Biochemist: The target is antibiotic biosynthesis monooxygenase from Pseudomonadota: MILEIAHFRIQSSADNPGFEAAFAIAQIILASMPGYLGHELHRCIEDPCEYRLLVHWNTVQDHIKGFRESARFAEWRALLQPFFAAPPSAAHYEARFTSHPSC

The starting design is a 74-residue minibinder: SPENERFEEILARGMRRLRRQHNPEEILKYLVAIFRYLDAHSRGEPFDVEADAAKLLPENRDILREAVEGLRRV

Where do they meet?

Structural biologist: The binder's first helix lies along target residues A71 to F83 and reaches Q11 and D15. Its second helix covers the target's largely nonpolar stretch from P17 to I29. All structures and outcomes here are computed, with no experimental confirmation.

Biochemist: In the binder's first helix, E8 touches target A74 and A78 and forms a salt bridge with R77, while R16 touches target P82. Is E8R with R16K better, worse or equivalent?

Structural biologist: Worse, by prediction, with no reliable placement on the target. Arginine may repel target R77, but the swaps aren't separated.

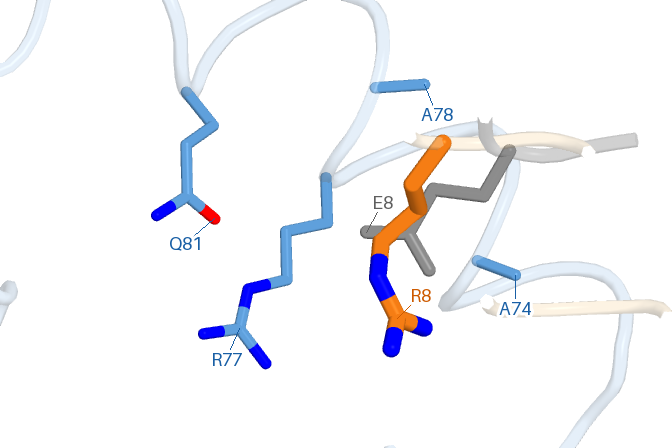
E8R beside target A74, R77 and A78, with the old side chain gray, the new one orange and target residues blue. Throughout, dashed lines are the polar contacts of just the one model drawn; the discussion ignores those that don't recur across predictions.

Biochemist: Binder A12 only grazes target A78 and P82. Does E8D with A12L bind less well than the start?

Structural biologist: Yes, less well in the model. Its position is uncertain, so contacts can't explain why.

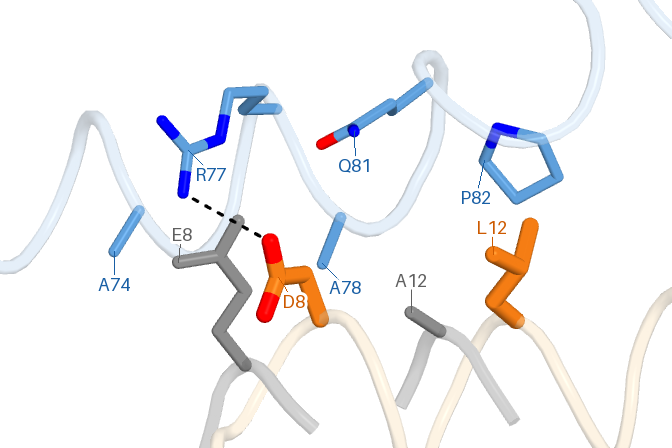
E8D and A12L near target R77, A78 and P82.

Biochemist: In the second helix, I27 rests against target G18. Does I27W push affinity up or down?

Structural biologist: Down, as modelled, without a dependable pose. Tryptophan may be too bulky here.

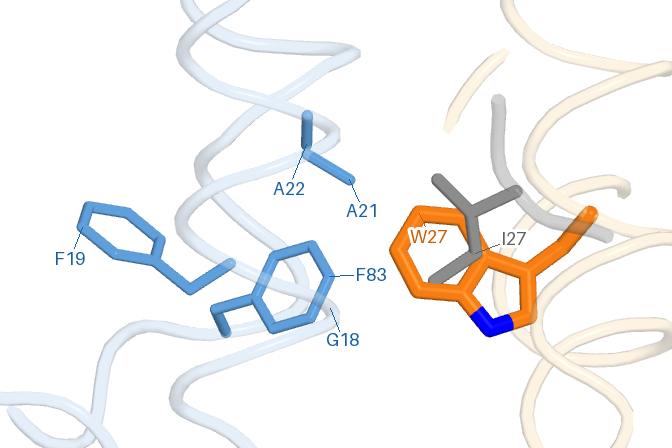
I27W near target G18, A21, A22 and F83.

Biochemist: What does A12S do at that glancing contact with target A78 and P82?

Structural biologist: Improvement, computationally, making this candidate the current lead. Serine skims the same residues, so the contacts offer no explanation.

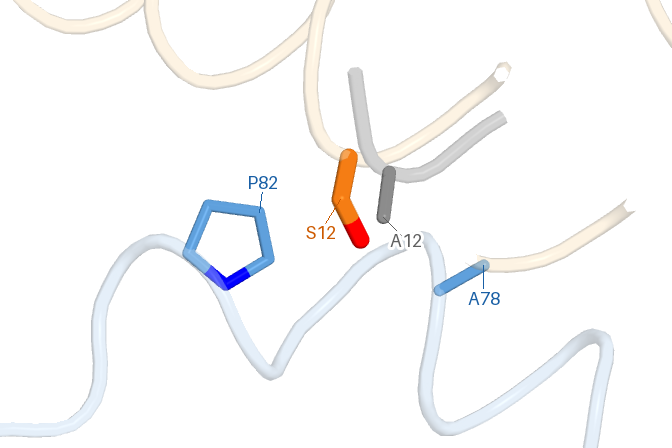
A12S beside target A78 and P82.

Biochemist: Second-helix L31 contacts target A22, I25 and L79. How does L31G rate?

Structural biologist: A better predicted binder, so it joins A12S. Glycine only brushes target I25, but binder I27 gains target A21 and F83, while binder F35 trades target I25, I29 and L79 for I28. Removing the side chain probably lets the helix settle differently.

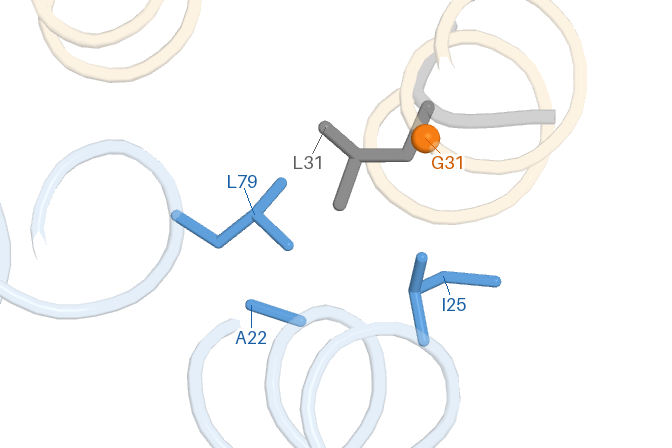
L31G facing target A22, I25 and L79.

Biochemist: Binder E8 still pairs with target R77, and R16 meets target P82. Does E8R with R16H bind less well than the current lead?

Structural biologist: Yes, far less well, the prediction says. Both replacements keep their neighbors, but the salt bridge disappears. Like charges at binder R8 and target R77 may contribute.

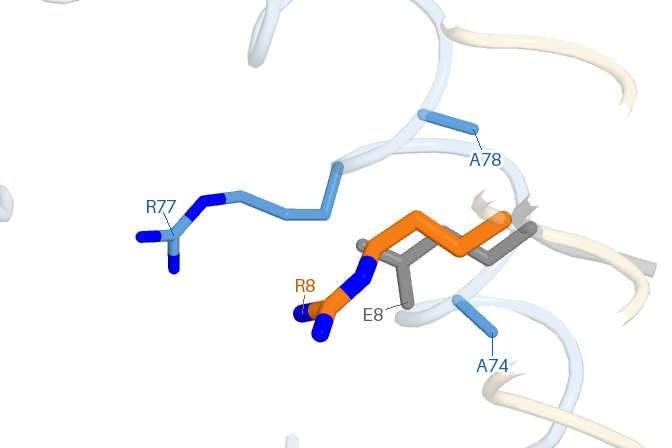
E8R beside target A74, R77 and A78.

Biochemist: Which way does R16I alone, against target P82, move affinity?

Structural biologist: Down, in the model. Isoleucine keeps that contact, and binder F7 gains target A74, so the contacts don't account for the drop.

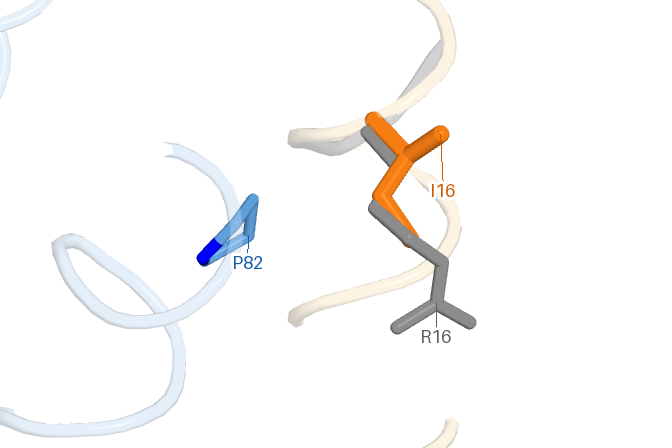
R16I beside target P82.

Biochemist: H22, in the loop between those binder helices, hydrogen-bonds to target D15. A verdict on H22D?

Structural biologist: Decline, predicted to be large. No trustworthy pose emerges, plausibly because the two aspartates repel.

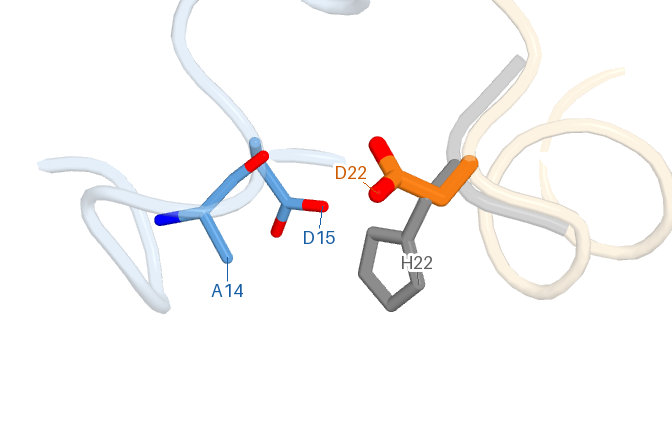
H22D near target A14 and D15.

Biochemist: Binder S12 now sits against target A78. Evaluate S12A together with H22D.

Structural biologist: A far worse predicted binder, again without a clear placement. Restoring alanine doesn't rescue H22D, which is damaging enough alone.

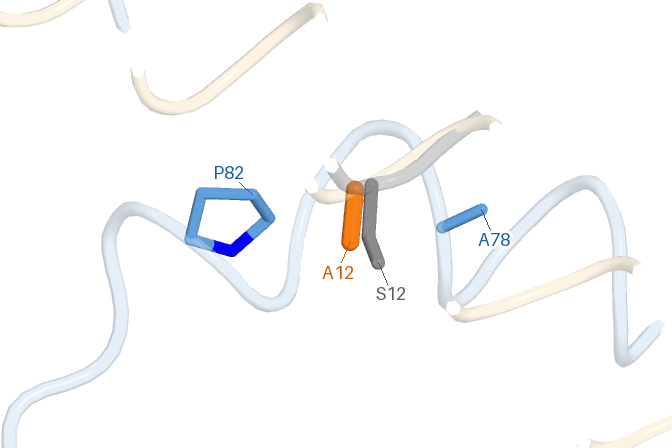
S12A beside target A78 and P82.

Biochemist: Binder R16 touches target P82, and second-helix F35 touches target I28. Does R16D with F35L weaken binding?

Structural biologist: No, predicted binding is far better, and this becomes the current lead. Binder D16 keeps target P82, while L35 spans target I25, I28 and I29. Binder R19 leaves target Q11 and hydrogen-bonds to the P82 backbone. Leucine may fit the isoleucine cluster better than a rigid ring, though either swap could drive the gain.

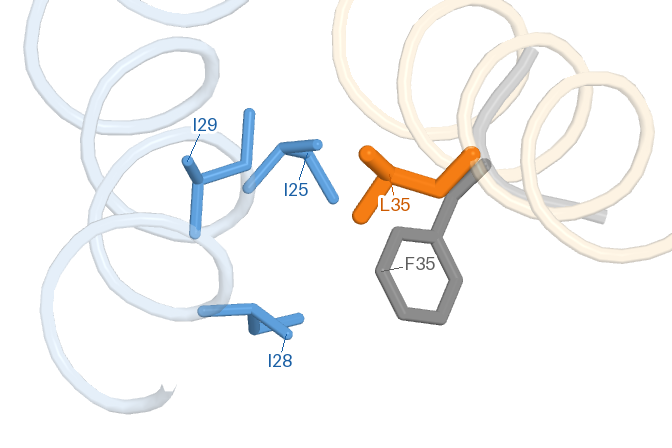
F35L against target I25, I28 and I29.

Biochemist: Besides that backbone bond, first-helix R19 has a salt bridge to target D15 and leans on F83. Binder N4 touches target A74. Does N4T with R19T raise or lower affinity?

Structural biologist: It lowers expected affinity sharply. Binder T4 hardly reaches the target, and T19 retains only target F83. Threonine, short and uncharged, probably cannot replace arginine's polar links, though N4T may also matter.

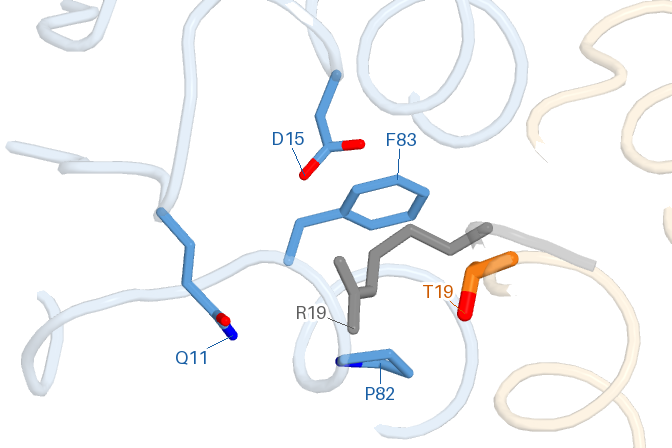
R19T near target D15, P82 and F83.

Biochemist: Second-helix L28 lies against target I25. Your verdict on L28V?

Structural biologist: Decline, as computed. Valine touches target A21 instead, binder H22 loses its bond to target D15, and binder I27 loses target F83. The shorter side chain may shift the helix.

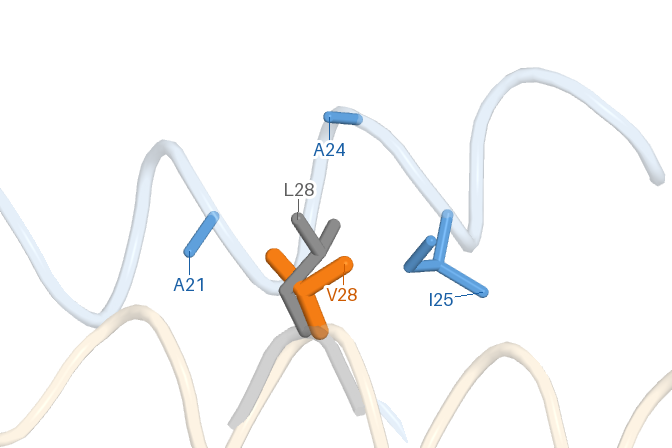
L28V near target A21, A24 and I25.

Biochemist: Binder N4 meets target A74, and I27 now touches target G18, A21, A22 and F83. Is N4A with I27L better, worse or the same?

Structural biologist: Far worse, by prediction. Alanine just grazes target A74, leucine loses target G18, and binder M15 loses target P82 and F83. Altered branching may disturb neighboring packing, but neither swap is isolated.

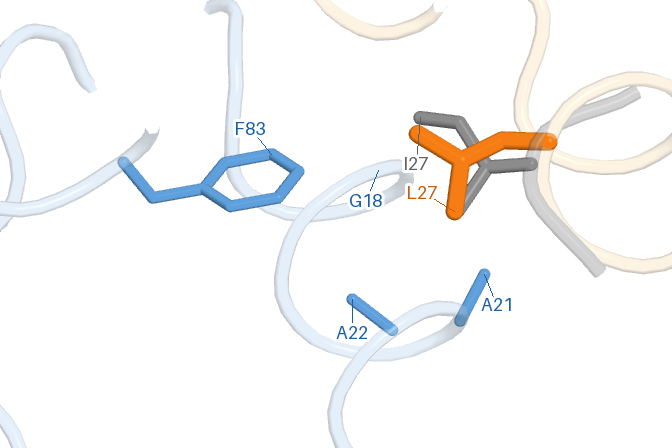
I27L near target G18, A21, A22 and F83.

Biochemist: First-helix M15 nestles among target L79, P82 and F83. Does M15Y bind less well?

Structural biologist: Yes, much less well in the model. Tyrosine contacts target A78 and L79, giving up P82 and F83. Its ring probably can't fit where flexible methionine does.

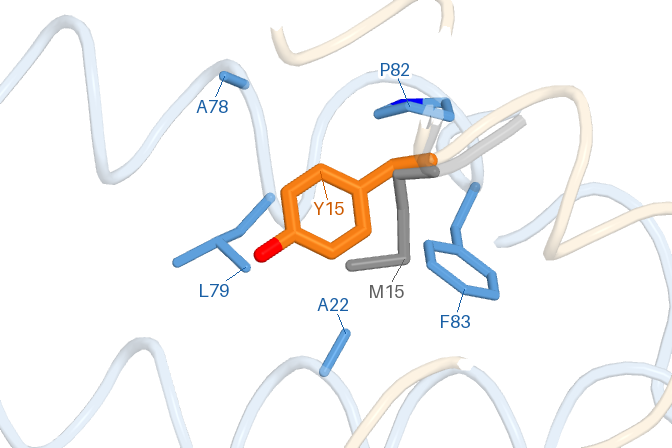
M15Y near target A78, L79, P82 and F83.

Biochemist: Binder E8 touches target A78 and bridges to R77, while L35 covers target I25, I28 and I29. Does E8P with L35I send affinity up or down?

Structural biologist: Up, as predicted, and both swaps are kept. Isoleucine holds the same cluster. Proline touches target A74 without the salt bridge, and binder N4 and F7 lose target A74 and E75, respectively. Binder R19 gains packing against target P82, and L28 against target A21. The binder may reseat favorably, though credit can't be divided.

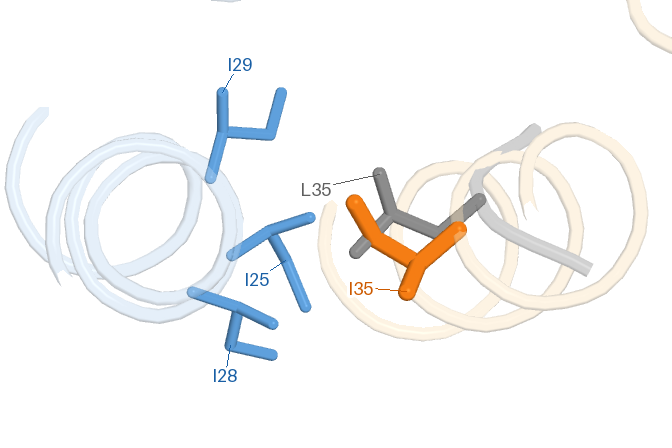
L35I against target I25, I28 and I29.

Biochemist: Binder M15 now touches target A22 as well as L79, P82 and F83. Sum up M15R.

Structural biologist: Decline, a steep one in the prediction, with no reliable pose. Burying a charge in that nonpolar pocket is probably costly.

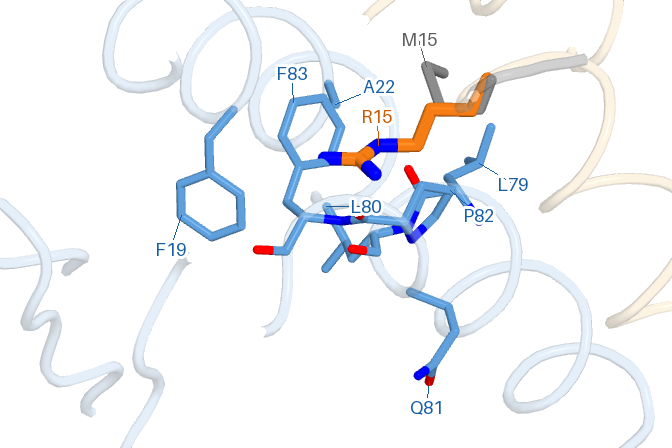
M15R, laid onto the earlier design's pose, among target A22, L79, P82 and F83.

Biochemist: Binder R19 engages target D15, P82 and F83. How does R19H compare with the current lead?

Structural biologist: A far worse predicted binder, its placement unresolved. Histidine, shorter and mostly neutral, likely can't sustain both the salt bridge and the backbone bond.

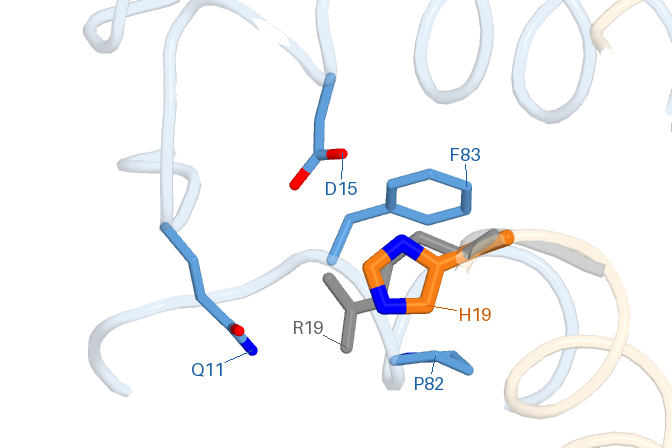
R19H near target D15, P82 and F83.

Biochemist: Which candidate ranks highest overall?

Structural biologist: The one carrying E8P, A12S, R16D, L31G and F35I: SPENERFPEILSRGMDRLRRQHNPEEILKYGVAIIRYLDAHSRGEPFDVEADAAKLLPENRDILREAVEGLRRV

It is predicted to bind far better than the start, with a confidently modelled interface.

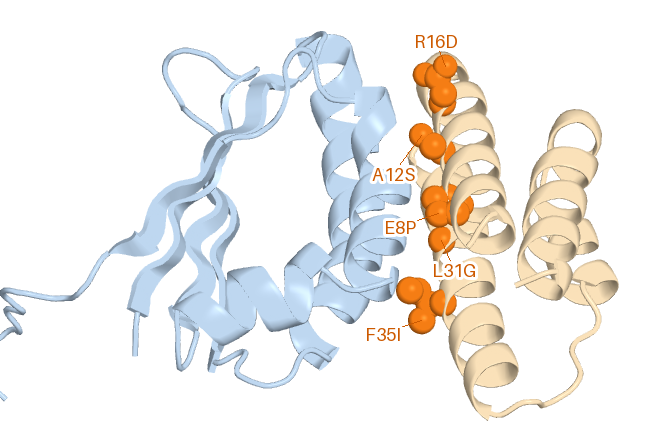
The final complex, with the target pale blue, the binder pale orange and side chains that differ from the start as orange spheres.

Biochemist: What does this target want from a binder?

Structural biologist: The predictions favor flexible, nonpolar methionine at binder position 15, among target A22, L79, P82 and F83, and long, positive arginine at 19, reaching target D15 and the P82 backbone. Along the second helix, they favor aliphatic I27, L28 and isoleucine or leucine at 35 against the target's G18 to I29 surface, with glycine leaving room at 31. Serine helps at 12. Binder P8 and D16 are supported only in paired swaps, and the salt bridge to target R77 appears dispensable.

They disfavor tyrosine or arginine at binder position 15, isoleucine at 16, shorter side chains at 19 or 28, tryptophan at 27, and like charges face to face: aspartate at 22 near target D15, and possibly arginine at 8 near target R77.